Designing a minibinder for a Paenibacillus stalk domain-containing protein

This site on a stalk domain-containing protein from Paenibacillus mixes oily leucines, valines and a phenylalanine with positively charged lysines. A binder has to cover the nonpolar surface without leaving the nearby polar groups cut off from both water and a partner.

Target sequence: MYNDKSLIYTHQPAFLGVNDLLYCPVKDLATALGAGISLKERQVVLSLKNKQTTVDLDSKDVLIQDGVVYVPVKAIVLKLGF

Starting design, a helical minibinder of 73 residues: SDDDDDEREKLFKLMDILVDAFPKFVKNDKRVEKLYEKLKKIIEEYKNEKPSLKEVAVLVLEFVDIIEDFLSS

This is the structural model for those sequences.
Amino acid sequence: MYNDKSLIYTHQPAFLGVNDLLYCPVKDLATALGAGISLKERQVVLSLKNKQTTVDLDSKDVLIQDGVVYVPVKAIVLKLGF
Amino acid sequence: SDDDDDEREKLFKLMDILVDAFPKFVKNDKRVEKLYEKLKKIIEEYKNEKPSLKEVAVLVLEFVDIIEDFLSS
């Protein structure tokens, strides 16, 4: 009998949210961009050299699953203003 | 400048991460495979054109739009 067992992941990479936006863990996005990340109150702060943005954890555009904070990739790139 | 070179590299790395994650959502779909190969080819061709930082950022937004549109169709 062959076992078609699926791989177990601690968190999902990217996915399409119900709002048709592509989501990615904010921590992974910060790592890819080389941005500093911190949590102050209920806001995640992403900082990159002379660029900064904040993400409100209570925003309807933020998803939290199993303790992982997911954000729309496009919104973060836009807000950082490259 | 040297700072712009570093940021461009990070944005290209982000695109690679997004495109490489894409096939994991849908297996055994030839449309996904074709889109993946097309996106990878575009990334490599664009790297060779030495685009400005702003041009690379626009490409990232366009790639995200393409992936979103495909997944939502």

All structures and binding outcomes here are computed predictions, not experimental measurements. Each variant is compared with its parent, the best design so far. Mutations are always in the binder, which meets the target through helices 1 and 3.

1. Asp3 to Glu, in helix 1, ranks about level with the parent. The longer acid keeps its contact with target Lys49 and adds a salt bridge to it, with no evident benefit.

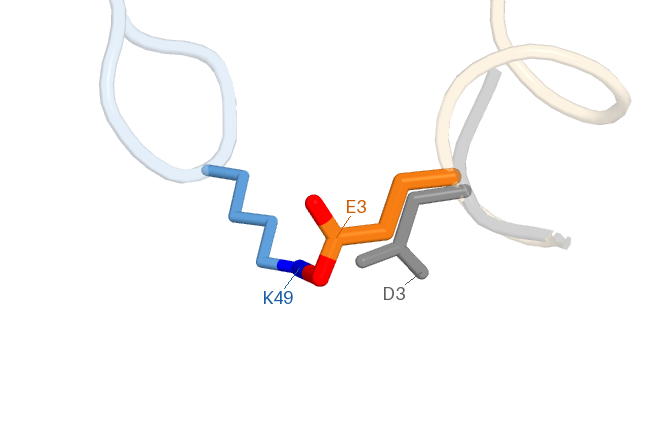
Asp3 to Glu beside target Lys49, with the old side chain gray, the new one orange and the target blue. Each close-up shows one of several predicted models, with close polar atoms joined by dashes; the text goes by what most predictions agree on, which may be fewer bonds.

2. Lys54 to Gly, Leu61 to Phe, Asp65 to Asn and Glu68 to Asp, all in helix 3, are strongly disfavored by the calculation. No reliable complex emerges. In the parent, both acids pair with target Lys74, and Glu68 also hydrogen-bonds to the backbone of target Leu22. Neutralizing one acid and shortening the other may undo this network.

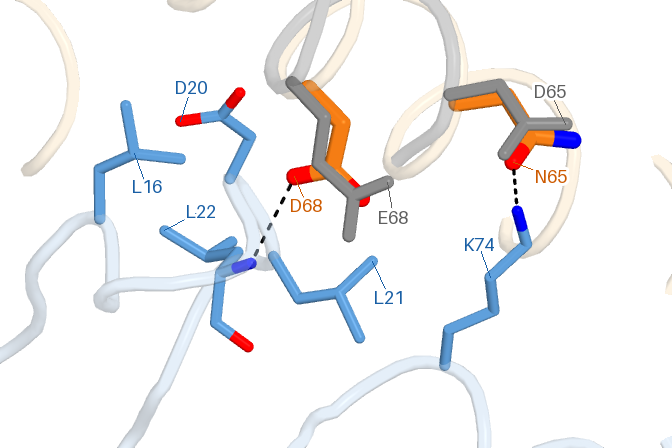
Glu68 to Asp and Asp65 to Asn, with target Leu22 and Lys74.

3. Asp3 to Pro, Leu61 to Tyr, Glu68 to Leu and Leu71 to Lys rank far lower, and the binder's placement is uncertain. Leucine cannot make Glu68's polar bonds, while lysine brings a charge to where Leu71 rests against target Leu16. Either could contribute.

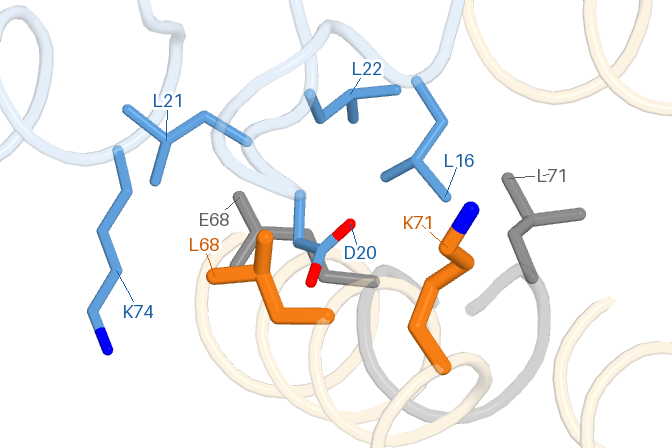
Glu68 to Leu and Leu71 to Lys, with target Leu16, Leu22 and Lys74.

4. Glu7 to Asp, Lys10 to Arg, Lys13 to Arg and Ile66 to Met are predicted to improve binding greatly. Asp7 keeps the salt bridge to target Lys51 and adds contact with Phe82. Where Lys10 simply leans on target Leu33, Arg10 also reaches Leu48 and hydrogen-bonds to the backbone of Leu33 and Gly34, despite the like charge of Lys49 nearby. Position 13, previously unengaged, bonds to the backbone of target Ala32, while Met66 makes no lasting contact. The helix 1 contacts plausibly explain the gain, though no mutation is isolated. All four carry forward.

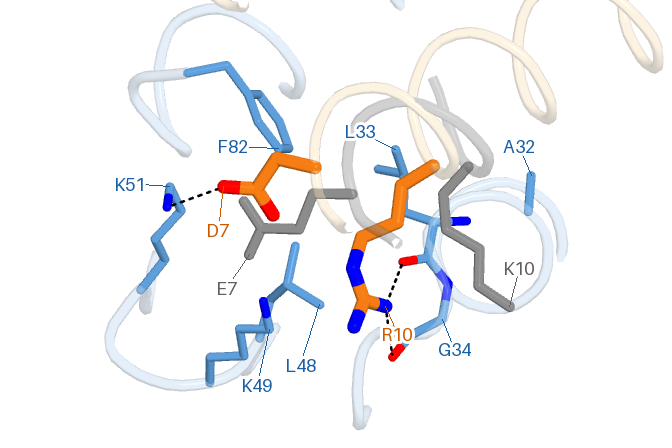
Lys10 to Arg and Glu7 to Asp, with target Leu33, Gly34, Lys51 and Phe82.

5. Asp7 to Gly, Arg10 to Leu, Leu71 to Ala and Ser72 to His rank far below this new parent. The binder shifts, placing Leu10 against target Thr31 and Ala32. The bridge to target Lys51 and the backbone bonds from positions 10 and 13 disappear, and a hydrogen bond from His72 to target Asp20 apparently cannot compensate.

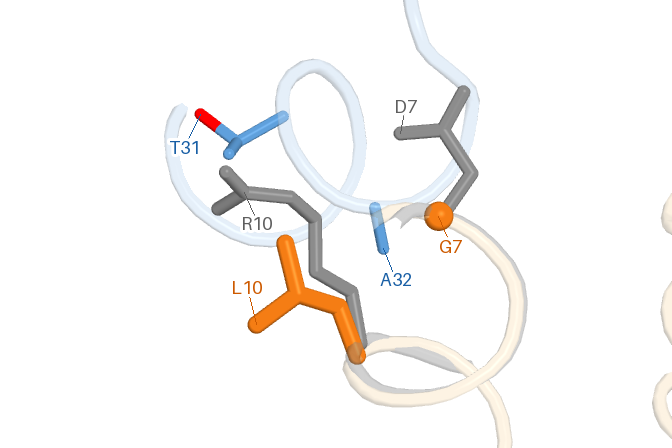
Arg10 to Leu and Asp7 to Gly near target Thr31 and Ala32, with the old binder overlaid on the new pose.

6. Asp7 to Glu, Ala57 to Val, Val64 to Met and Leu71 to Val are heavily disfavored. The parent's Val64 nestles against target Leu22, Val73 and Lys74, so methionine may crowd it, but there is no dependable structure to check.

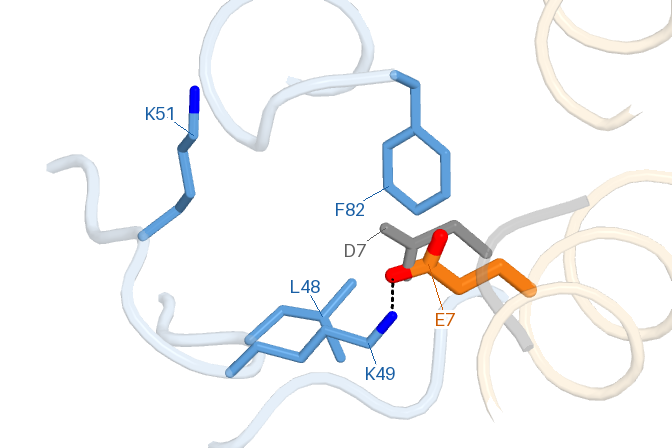
Asp7 to Glu, with target Lys49, Lys51 and Phe82.

7. Ala21 to Gln leaves the ranking essentially unchanged. Alanine sits against target Pro13, whereas glutamine only grazes Pro13 and Ala14. The parent stays.

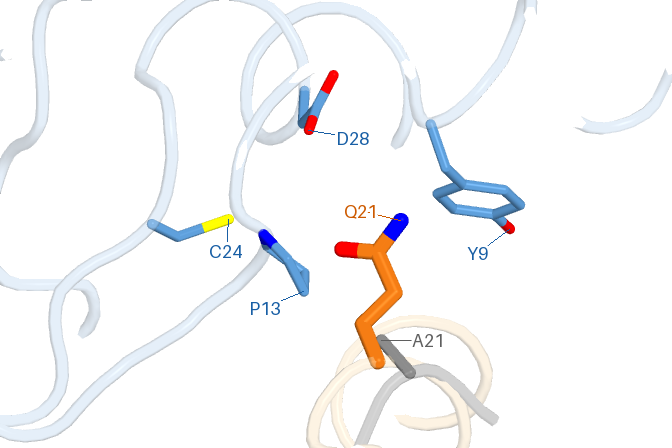
Ala21 to Gln, with target Tyr9 and Pro13.

8. Asp7 to Pro, Leu11 to Tyr, Leu18 to Phe and Leu71 to Phe are predicted to impair binding. Phe18 engages target Leu22, Cys24 and Val73, where leucine makes little contact. However, the binder shifts, Pro7 gives up the bridge to target Lys51, and Arg10 loses target Gly34 and Leu48. The added bulk may disturb more than it supplies.

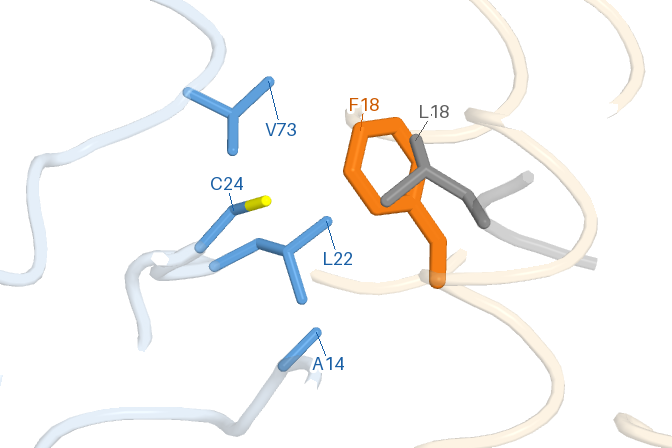
Leu18 to Phe, with target Leu22, Cys24 and Val73.

9. Asp3 to Glu, tried on the current parent, is neither favored nor disfavored. This time it removes a salt bridge to target Lys49, suggesting that this pairing near the binder's tip matters little.

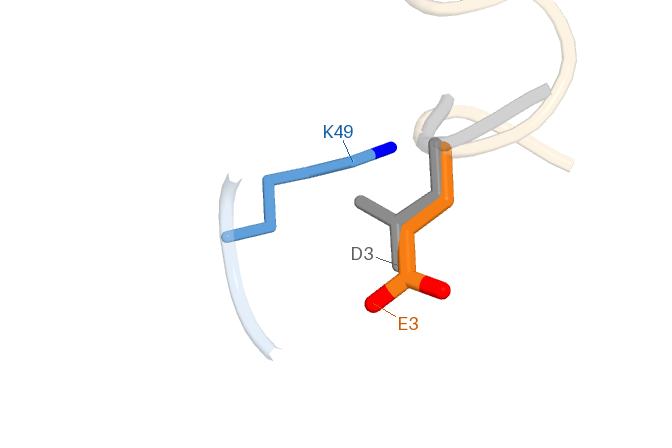
Asp3 to Glu, with target Lys49.

10. Asp7 to Val, Arg10 to Trp, Glu68 to His and Leu71 to Trp rank much lower and yield no trustworthy complex. The acids that pair with target Lys51 and Lys74 are gone, which may loosen both contacting helices at once.

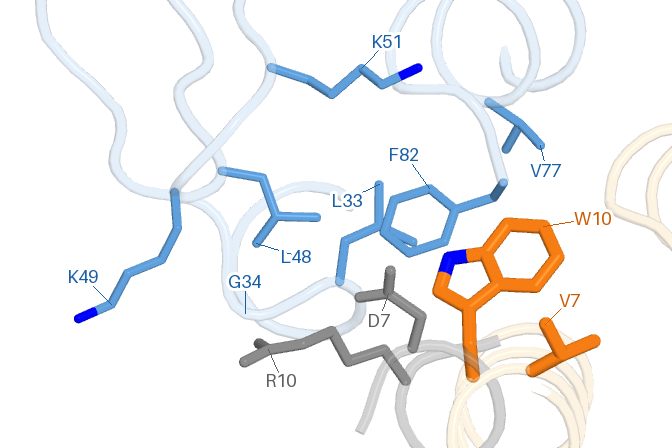
Arg10 to Trp and Asp7 to Val, with target Leu33, Lys51 and Phe82.

11. Leu14 to Gln, Leu18 to Glu, Leu53 to Trp and Glu68 to Gln are strongly disfavored, with no clear docking. Possible causes include polar groups facing nonpolar target residues such as Leu33 and Val73, and the loss of Glu68's charge beside target Lys74.

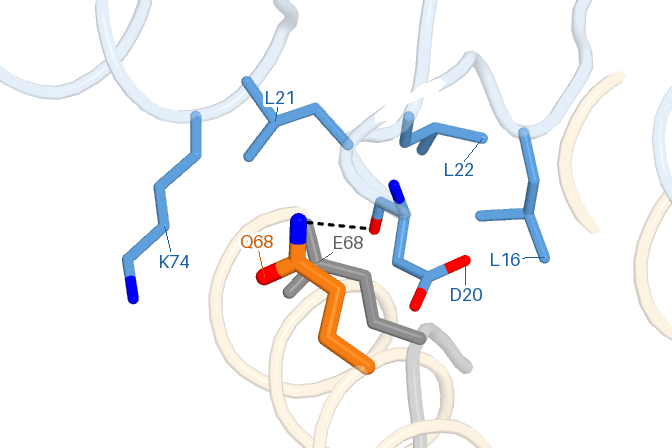
Glu68 to Gln, with target Leu16, Leu22 and Lys74.

12. Phe25 to Trp, in helix 1, is favored by the calculation. The larger ring keeps contact with target Ala14 and trades Gln12 for Leu22, although binder Ile67 loses touch with that leucine. Better coverage of this nonpolar patch is a likely reason, and Trp25 joins the parent.

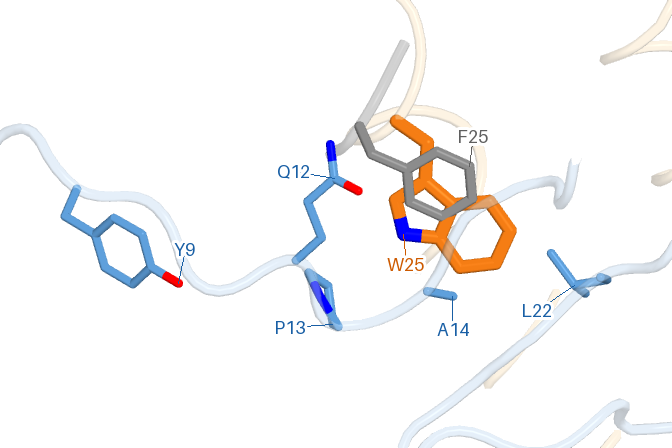
Phe25 to Trp, with target Gln12, Ala14 and Leu22.

13. Arg10 to Asn ranks lower. Asparagine still touches target Leu33 and bonds to its backbone, but falls short of Gly34 and Leu48. Binder Leu14 and Ile17 also lose contacts, and Asp6 loses its bridge to target Lys49. The small polar side chain seems to leave this region less well packed.

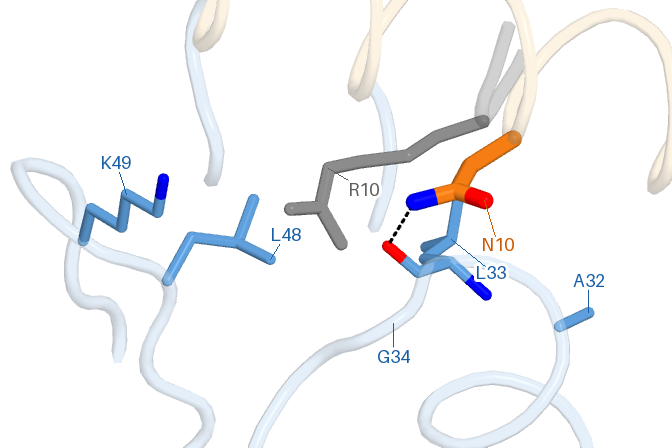
Arg10 to Asn, with target Leu33, Gly34 and Leu48.

14. Lys24 to Pro is predicted to impair binding severely. Neither residue has a steady partner on the target, but proline lacks the backbone NH that a helix uses for hydrogen bonding. A distorted helix 1 could explain why distant Asp6 and Arg10 lose their respective bonds to target Lys49 and Gly34.

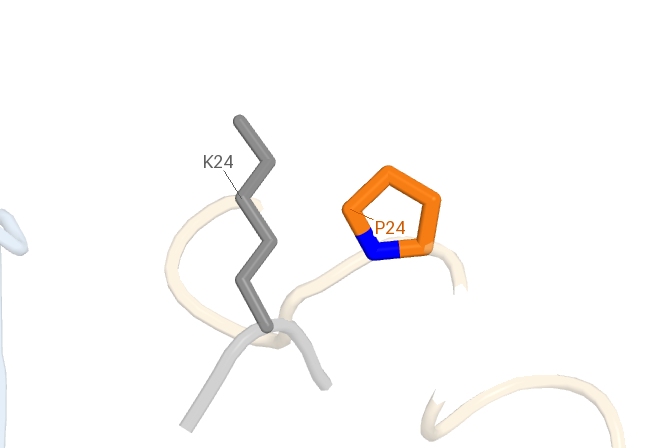
Lys24 to Pro, with the old binder overlaid on the new pose and no target residue close enough to draw.

15. Arg10 to Lys, Ala57 to Gly, Val64 to Ala and Glu68 to Asp rank far lower, leaving the complex unresolved. Each swap looks mild, but all shrink a contacting side chain, perhaps pulling helix 3 out of reach of target Phe82, Leu22 and Lys74.

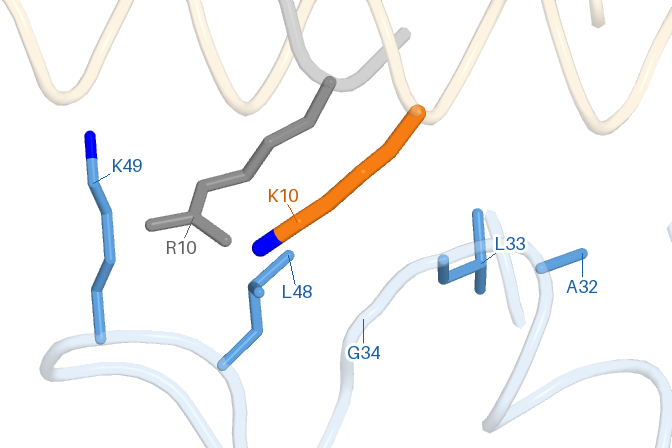
Arg10 to Lys, with target Leu33, Gly34 and Leu48.

16. Asp6 to Glu, Arg10 to Ile, Ala21 to Gln and Ala57 to Leu rank higher. Ile10 gives up arginine's backbone bonds but keeps target Leu33 and Leu48, adds Phe82, and removes a positive charge near Lys49. Glu6 preserves the bridge to that lysine, Leu57 retains contact with target Phe82, and Gln21 finds target Tyr9. Nonpolar packing may be replacing hydrogen bonds, though the credit belongs to the set, which carries forward.

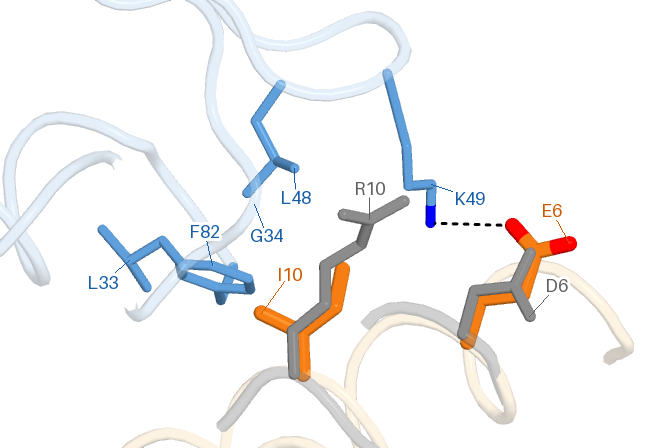
Arg10 to Ile and Asp6 to Glu, with target Leu33, Leu48, Lys49 and Phe82.

17. Asp7 to Asn, Ile10 to Leu, Ile17 to Asn and Asp65 to Val are sharply disfavored. Position 7 loses salt bridges to target Lys49 and Lys51, position 65 loses its bridge to target Lys74, and Leu10 misses target Leu33. These losses probably outweigh Asn17's new bond to the backbone of target Ala32.

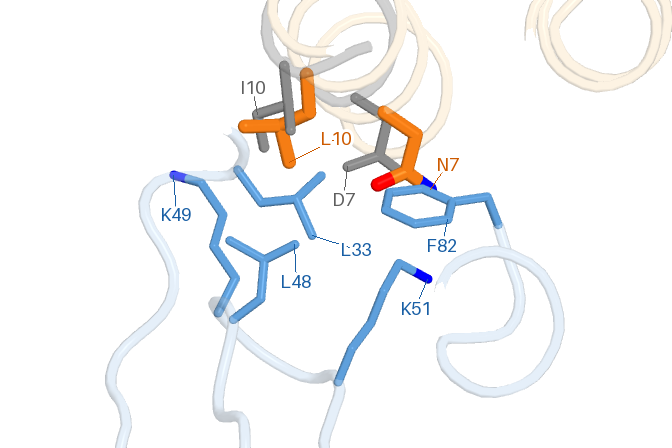
Ile10 to Leu and Asp7 to Asn, with target Leu33, Lys49, Lys51 and Phe82.

18. Asp7 to Trp, Leu14 to Met, Ile17 to Val and Val60 to Pro rank far below the parent, with no convincing placement. Tryptophan removes the acid between target Lys49 and Lys51, and proline may bend helix 3 where it meets target Val77.

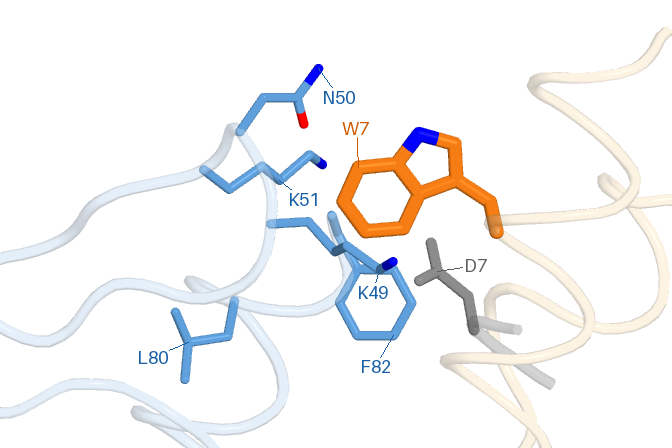
Asp7 to Trp, with target Lys49, Lys51 and Phe82.

The best design is variant 16, which ranks far above the start and has a confidently modelled interface. It carries the mutations from variants 4, 12 and 16, with Ile10 replacing the earlier Arg10.

Final sequence: SDDDDEDREILFRLMDILVDQFPKWVKNDKRVEKLYEKLKKIIEEYKNEKPSLKEVLVLVLEFVDMIEDFLSS

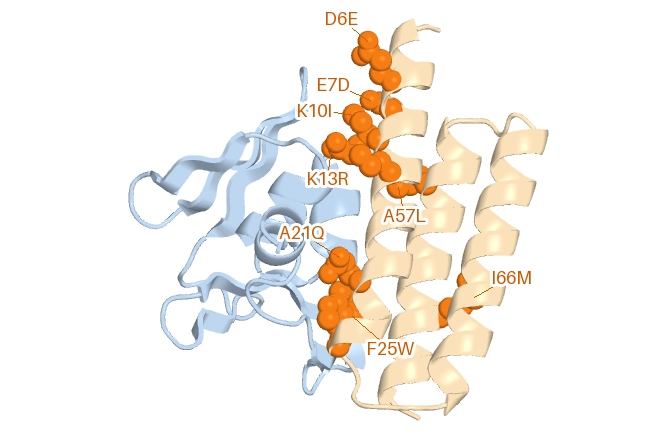
The final complex, with the target pale blue, the binder pale orange and side chains that differ from the start as orange spheres.

The predictions favor a nonpolar binding face edged with acids. On helix 1, that means Glu6 and Asp7 by target Lys49 and Lys51, Arg13 bonding to the target backbone at Ala32 and Leu33, and a side chain at position 10, such as isoleucine, that spans target Leu33 and Leu48. Trp25, over target Ala14 and Leu22, is the only gain traced to a single mutation.

On helix 3, the favored design has aliphatic residues at 57, 60, 61, 64 and 71, with Asp65 and Glu68 pairing with target Lys74. Every variant that replaces Glu68 ranks far lower, although none changes it alone. The calculations argue against proline within the contacting helices, stripping the acids at 7, 65 and 68, and shrinking several interface side chains together.